How does a small helical protein grip a surface where greasy side chains lie among acidic ones? Nonpolar groups gain from being buried, while charged groups pay for losing water unless they find a partner. That is the problem posed by this site on the head-to-tail stopper from Micrococcales, where a short stretch of helix, several strands and their neighbouring loops meet.

The target sequence, which may be one domain of the protein: MSELDDFYVHTVTVETLTGTDGYGRELFAAPVILTPPDTGVFVEQKRRMVRDANGAEVISESTVYGRPEAADLFLPGSRVTYRGATSHVLTVALNDSGDLELPDHIQVALT

The starting minibinder, 94 residues long: MSLEEKIQIIEDLEKEFDDVVKEFESVRHKLKPKEIAMFEEFLVNMASYMGMLFAVILPKDVSDKLALKAGRLALKLIRRGAKELREVVAENEN

Here is the predicted structure of the unmutated complex.
Amino acid sequence: MSELDDFYVHTVTVETLTGTDGYGRELFAAPVILTPPDTGVFVEQKRRMVRDANGAEVISESTVYGRPEAADLFLPGSRVTYRGATSHVLTVALNDSGDLELPDHIQVALT
Amino acid sequence: MSLEEKIQIIEDLEKEFDDVVKEFESVRHKLKPKEIAMFEEFLVNMASYMGMLFAVILPKDVSDKLALKAGRLALKLIRRGAKELREVVAENEN
């Protein structure tokens, strides 16, 4: 139970990137629906500059805030659908406070 | 709640957070390296939390109850960090 739970009011569908086949086609897991009250997220629709896994600066169009246990769903390259629009995961960060007990969460930058 | 009132809440929180940043820098020399790292991580994480909570506060279609709850949580977290900073400094001065 997190102090942030009340704010996760949005629904997304996530198709986790699981690999590529021998022809370079991306392979995705079955869709997982993350929805309030138990698994929901918060989607911020705001452009920001982020650095991708290669260190390149790219534009993120939106950010998903969510519970830490969802981190493994949001591997870079995964598909995320919100309100009918599909984006791809650029980065995922686990924000964990260590000794100061801030509420843990993930922050997922989307294309 | 009016847009102006929401903006005032955000500005008050930013001022409170800026004060904590300034206090940290003024007492940095009284902290051990591990404590400095801990508070630096707190400040980065708190800035992220404020970004999220402000994104909850500003939209007109978010309920006043939820917006006020987000503001109160942000303030609580900022003050928790300030309190811990002062306690660590006091312990180190013993």

The binder faces the site with its second and third helices. Each round compares a variant with the parent, the best design so far. All structures and outcomes here are computed, so each verdict reflects a modelled interface and no laboratory measurement.

## Round 1: A55W

What happens when A55W puts the largest side chain in place of an alanine on helix 2?

Prediction: The change is expected to impair binding, and the parent stays. Binder Ala55 rests against the target's strand residues Phe42 and Glu44. With tryptophan, the binder cannot be placed reliably. The indole may lack room, though there are no trustworthy new contacts to show it.

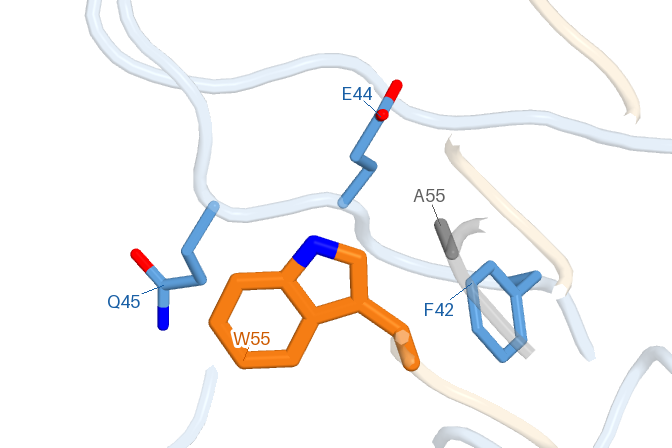
A55W beside target Phe42, Glu44 and Gln45, with the old side chain gray, the new one orange and target residues blue. The close-ups each come from a single predicted structure, whose polar contacts are dashed; the text goes by what most predictions agree on, which may be fewer bonds.

## Round 2: E41D

Does it matter if E41D shortens an acidic side chain on helix 2?

Prediction: Modelled binding is about the same, and the change is not kept. Binder Glu41 only grazes target Asp96, and aspartate finds no consistent partner, so there seems little to lose.

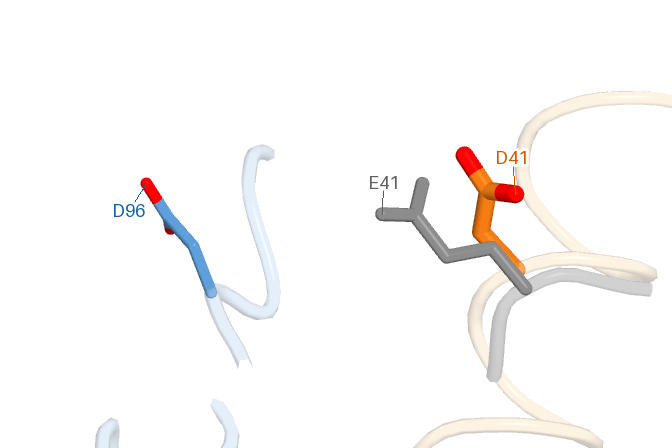
E41D beside target Asp96.

## Round 3: M52F

How does M52F fare, exchanging a flexible chain on helix 2 for an aromatic ring?

Prediction: It is predicted to improve binding and becomes the parent. Binder Met52 lies against target Tyr8 and Tyr65. Phenylalanine keeps these neighbours and also reaches target Leu4, Phe42 and His105. A broad, rigid ring probably fills this largely aromatic patch better, even though binder Phe39 loses touch with target Leu100, and binder Ala55 with target Phe42.

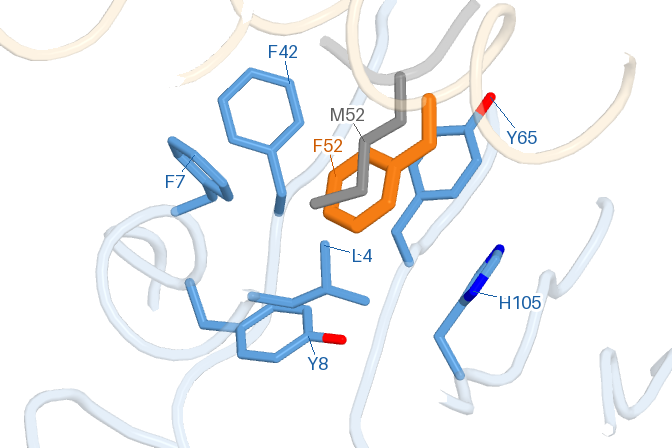
M52F among target Leu4, Phe7, Tyr8, Phe42, Tyr65 and His105.

## Round 4: L66F

What does the same ring do on helix 3, through L66F?

Prediction: This is a predicted loss, so leucine stays. Binder Leu66 sits against Asp6 and Phe7 of the target's helix. Phenylalanine retains target Phe7 but trades Asp6 for Val9. Elsewhere, binder Phe39 regains target Leu100 and binder Arg80 forms a salt bridge with target Glu3. The contacts alone do not explain the loss, although the ring may fit less comfortably.

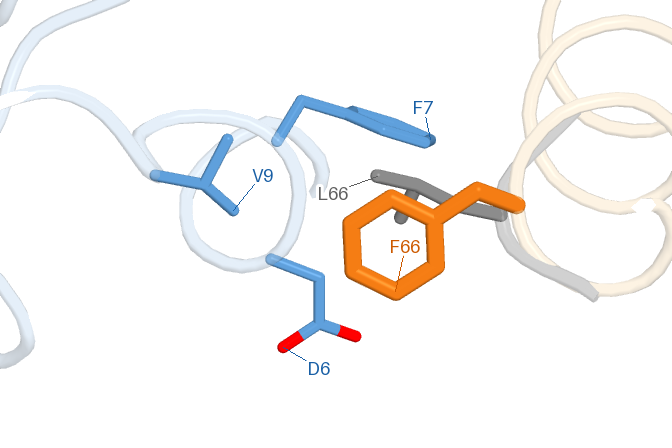
L66F beside target Asp6, Phe7 and Val9.

## Round 5: K76M

What follows when K76M removes a positive charge from helix 3?

Prediction: Binding is predicted to hold steady, and the parent is retained. The salt bridge from binder Lys76 to target Glu3 gives way to a glancing contact, while binder Met38 and Phe39 pick up target Asp99 and Leu100, respectively. Those contacts may compensate, or the ion pair may be worth little in competition with water.

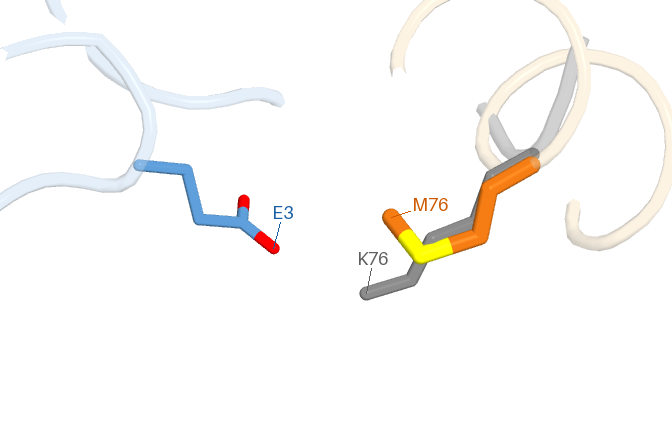
K76M beside target Glu3.

## Round 6: L66Y and L77V

What if L66Y enlarges one leucine of helix 3 while L77V shrinks another?

Prediction: The pair is predicted to impair binding and is dropped. Binder Tyr66 only skims target Asp6, Phe7 and Val9, and Val77 keeps target Leu102 but loses Pro103. Binder Leu73 also leaves target Phe7, and binder Tyr49 loses hydrogen bonds to the target backbone at Leu102 and Asp104. Neither change can be blamed alone, though round 4 also argues against a ring at position 66.

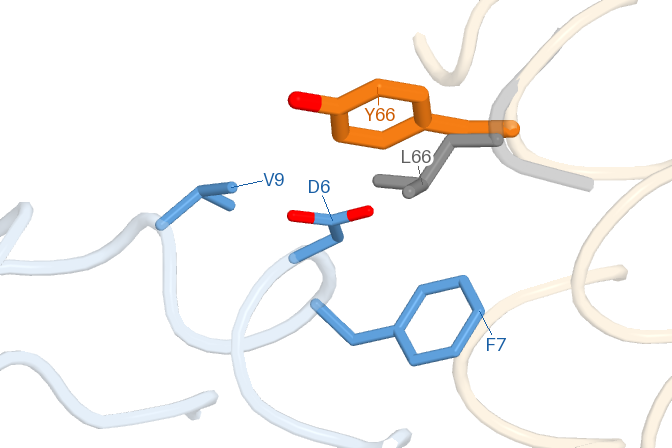
L66Y beside target Asp6, Phe7 and Val9.

## Round 7: M38G

How does the interface respond when M38G removes a side chain from helix 2?

Prediction: Computed binding hardly moves, and methionine stays. Binder Met38 leans on Leu100 in a target loop, which glycine scarcely reaches. This nonpolar contact appears dispensable.

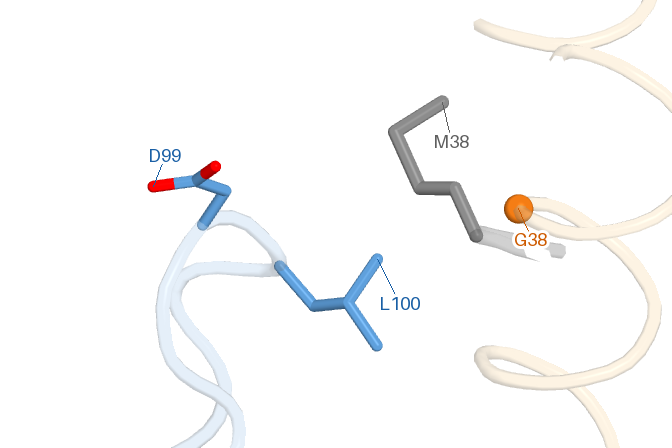
M38G beside target Asp99 and Leu100.

## Round 8: V56A and L73A

What comes of trimming both contact helices, with V56A and L73A?

Prediction: The result is a large predicted loss, and the parent stands. Binder Val56 contacts target Phe7 and Phe42, while binder Leu73 contacts target Glu3 and Phe7. The double alanine variant has no dependable bound arrangement. It plausibly strips cover from both sides of target Phe7, but each change's share is unknown.

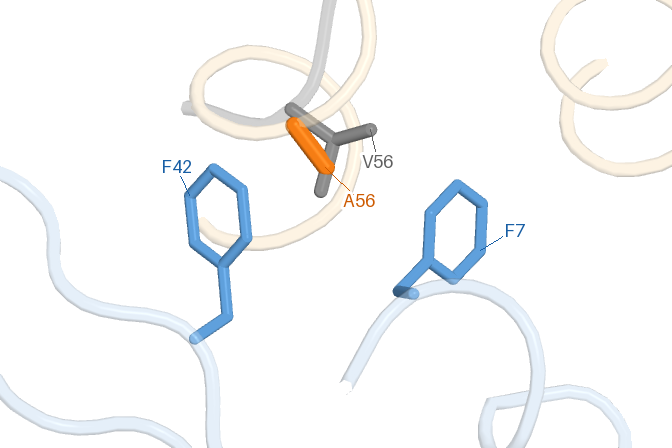
V56A beside target Phe7 and Phe42.

## Round 9: A70I

What does A70I do by adding branched, nonpolar bulk to helix 3?

Prediction: It is predicted to impair binding severely and is discarded. Binder Ala70 already meets target Phe7 with just a methyl group. With isoleucine, the binder's placement becomes uncertain. A likely reading is that alanine leaves the space that the target's ring needs.

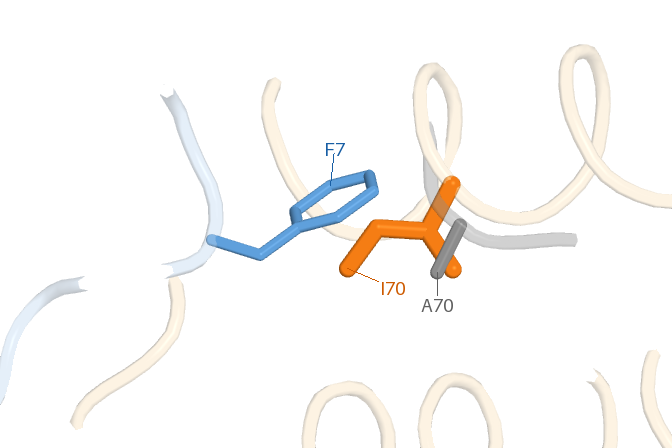
A70I beside target Phe7.

## Round 10: V56Y

How does V56Y fare, offering a ring from helix 2 to aromatic neighbours on the target?

Prediction: A large loss is predicted, so valine remains. Binder Val56 nestles against target Phe7 and Phe42, whereas the tyrosine variant yields no convincing complex. Aromatic rings can associate well when they have room, and this space may be too small.

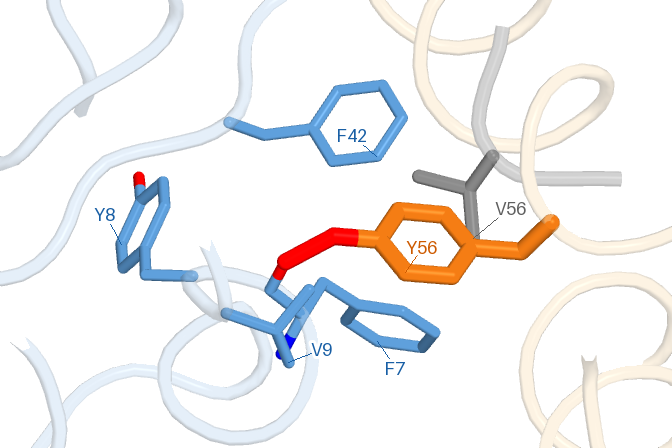
V56Y among target Phe7, Tyr8, Val9 and Phe42.

## Round 11: V56M

And what of V56M, a slimmer, more flexible choice at the same position?

Prediction: It is predicted to impair binding, less severely than tyrosine, and is not kept. Methionine still touches target Phe7 and Phe42. However, binder Ser48 loses its hydrogen bond to target Asn95, and binder Tyr49 loses both packing and a backbone hydrogen bond at target Leu102. Binder Phe39 and Met46 gain target Leu100 and Leu102, respectively. The longer chain may shift how helix 2 sits.

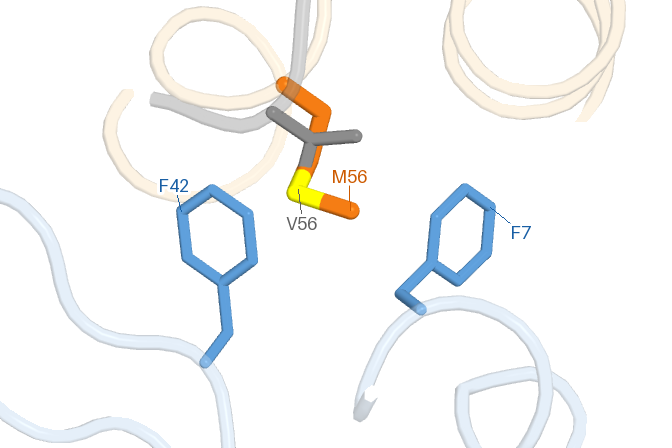
V56M beside target Phe7 and Phe42.

## Round 12: Y49L

What happens when Y49L replaces a hydrogen-bonding ring on helix 2 with a smaller hydrocarbon?

Prediction: This brings a large predicted gain and a new parent. Binder Tyr49 hydrogen bonds to the target backbone at Leu102, Pro103 and Asp104, and presses against Leu102, Pro103 and His105. Leucine gives up those bonds and lies against target Leu4, Pro103 and His105, while binder Met46 takes up target Leu102. Perhaps leucine fits more easily, and the hydroxyl's bonds do not repay the cost of taking it out of water.

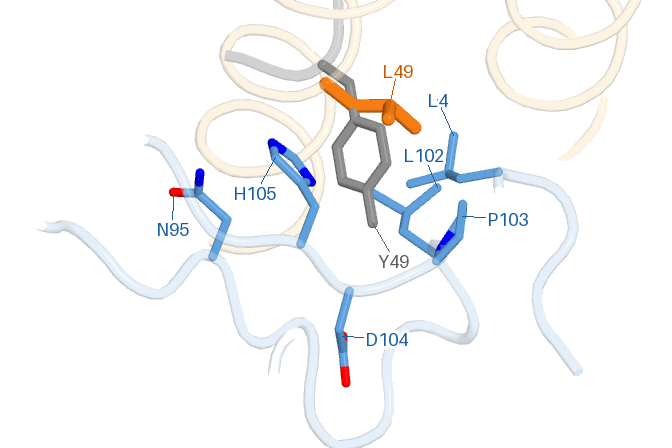
Y49L among target Leu4, Asn95, Leu102, Pro103, Asp104 and His105.

## Round 13: S48K and A82R

Does positive charge matter when S48K adds it to helix 2 and A82R to helix 3?

Prediction: Expected binding is essentially unchanged, and neither change is carried forward. Binder Ser48 hydrogen bonds to target Asn95, whereas lysine simply rests against it. Binder position 82 makes no lasting contact as alanine or arginine. Acidic as the target is, neither new charge finds a salt bridge to it.

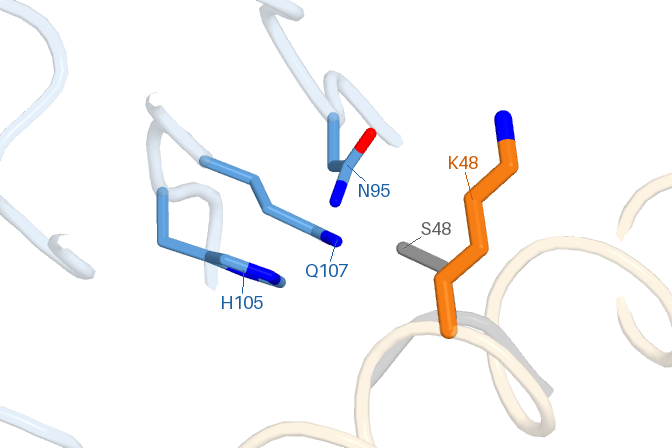
S48K beside target Asn95, His105 and Gln107.

## Round 14: S48E

What about the opposite charge, with S48E?

Prediction: The change is predicted to be neutral, and serine stays. Glutamate likewise replaces the hydrogen bond to target Asn95 with packing. Binder position 48 appears to tolerate either charge and to depend little on that bond.

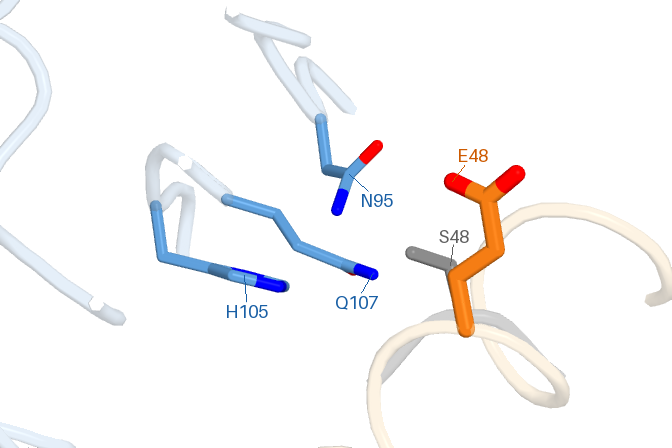
S48E beside target Asn95, His105 and Gln107.

## Round 15: P59S and L77H

What results from P59S, in the loop between the contact helices, together with L77H on helix 3?

Prediction: The pair is predicted to improve binding, and both changes enter the parent. Binder Ser59 settles against target Phe42, which proline only brushes. Binder His77 preserves leucine's contacts with target Leu102 and Pro103 and adds a hydrogen bond to target Glu3.

Binder Asp61 now touches and hydrogen bonds to target His10, and binder Arg80 bonds to the backbone of target Leu100. Packing is lost between binder Val62 and target Phe42, and between binder Lys69 and target Asp6. A freer loop and a polar ring near an acid could each help, but their effects are not separated.

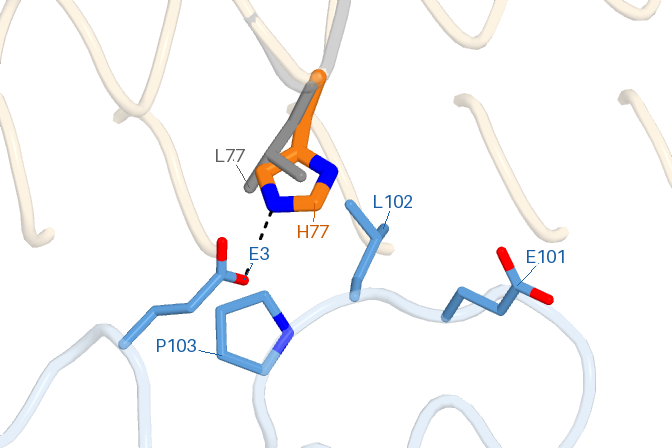
L77H among target Glu3, Glu101, Leu102 and Pro103.

## Round 16: V20L and L66I

How do two conservative changes fare, V20L on helix 1 and L66I on helix 3?

Prediction: Modelled binding stays level, so the parent is kept. Binder position 20 has no stable target contact either way. Binder Ile66 meets target Asp6 and Phe7 as leucine does, while binder Ala55 gains target Phe42 and binder Val62 gains target Val9. Position 66 seems to accept a branched aliphatic chain more readily than a ring.

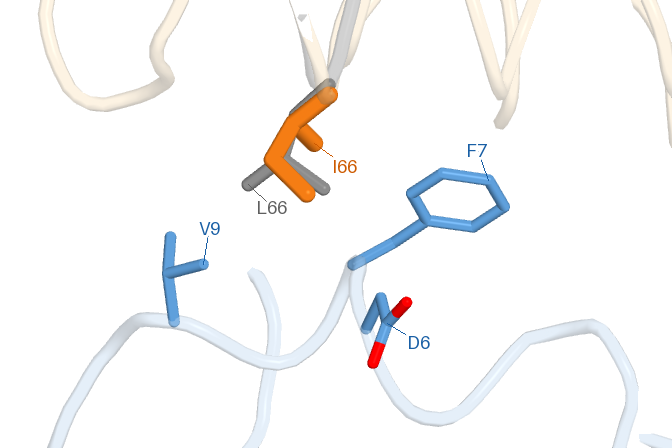
L66I beside target Asp6, Phe7 and Val9.

## Round 17: N45G

What is the effect of N45G, which places glycine within helix 2?

Prediction: No appreciable shift in binding is predicted, and asparagine stays. Binder Asn45 lies against target Leu100, while glycine makes only faint contact with target Leu102. Binder Glu41 loses target Leu100, binder Met46 loses target Leu102, and binder Arg80 loses its salt bridge to target Glu101. The contacts do not explain why this costs so little.

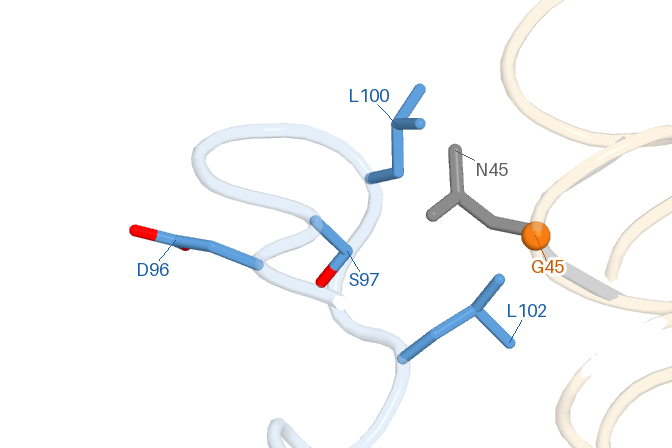
N45G beside target Asp96, Ser97, Leu100 and Leu102.

## What the predictions favor

The best design carries M52F, Y49L, P59S and L77H, a large predicted gain over the start, and its interface is modelled with confidence.

Its sequence: MSLEEKIQIIEDLEKEFDDVVKEFESVRHKLKPKEIAMFEEFLVNMASLMGFLFAVILSKDVSDKLALKAGRLALKHIRRGAKELREVVAENEN

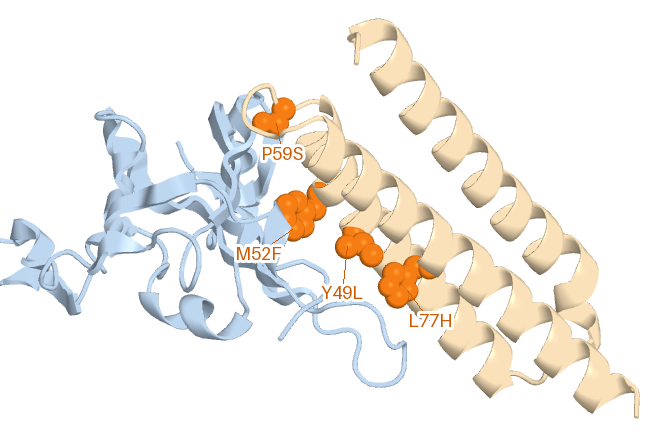
The final complex, with the target pale blue, the binder pale orange and side chains that differ from the start as orange spheres.

The predictions favor a nonpolar core with carefully sized side chains. On the binder, that means phenylalanine at 52 for the patch around target Tyr8, Phe42 and Tyr65, and leucine at 49 against target Leu4 and Pro103. Around target Phe7, they favor binder valine at 56, alanine at 70 and leucine or isoleucine at 66. Binder Leu73 is worth retaining, though it is changed only alongside Val56.

Beyond that core, binder Ser59 and His77 are favored as a pair, with accompanying hydrogen bonds from binder Asp61 to target His10 and from binder His77 to target Glu3. Binder positions 38, 41, 45, 48 and 76 tolerate the replacements tried. The predictions argue against tryptophan at 55, longer side chains at 56, added bulk at 70, aromatic rings at 66, and trimming 56 and 73 together.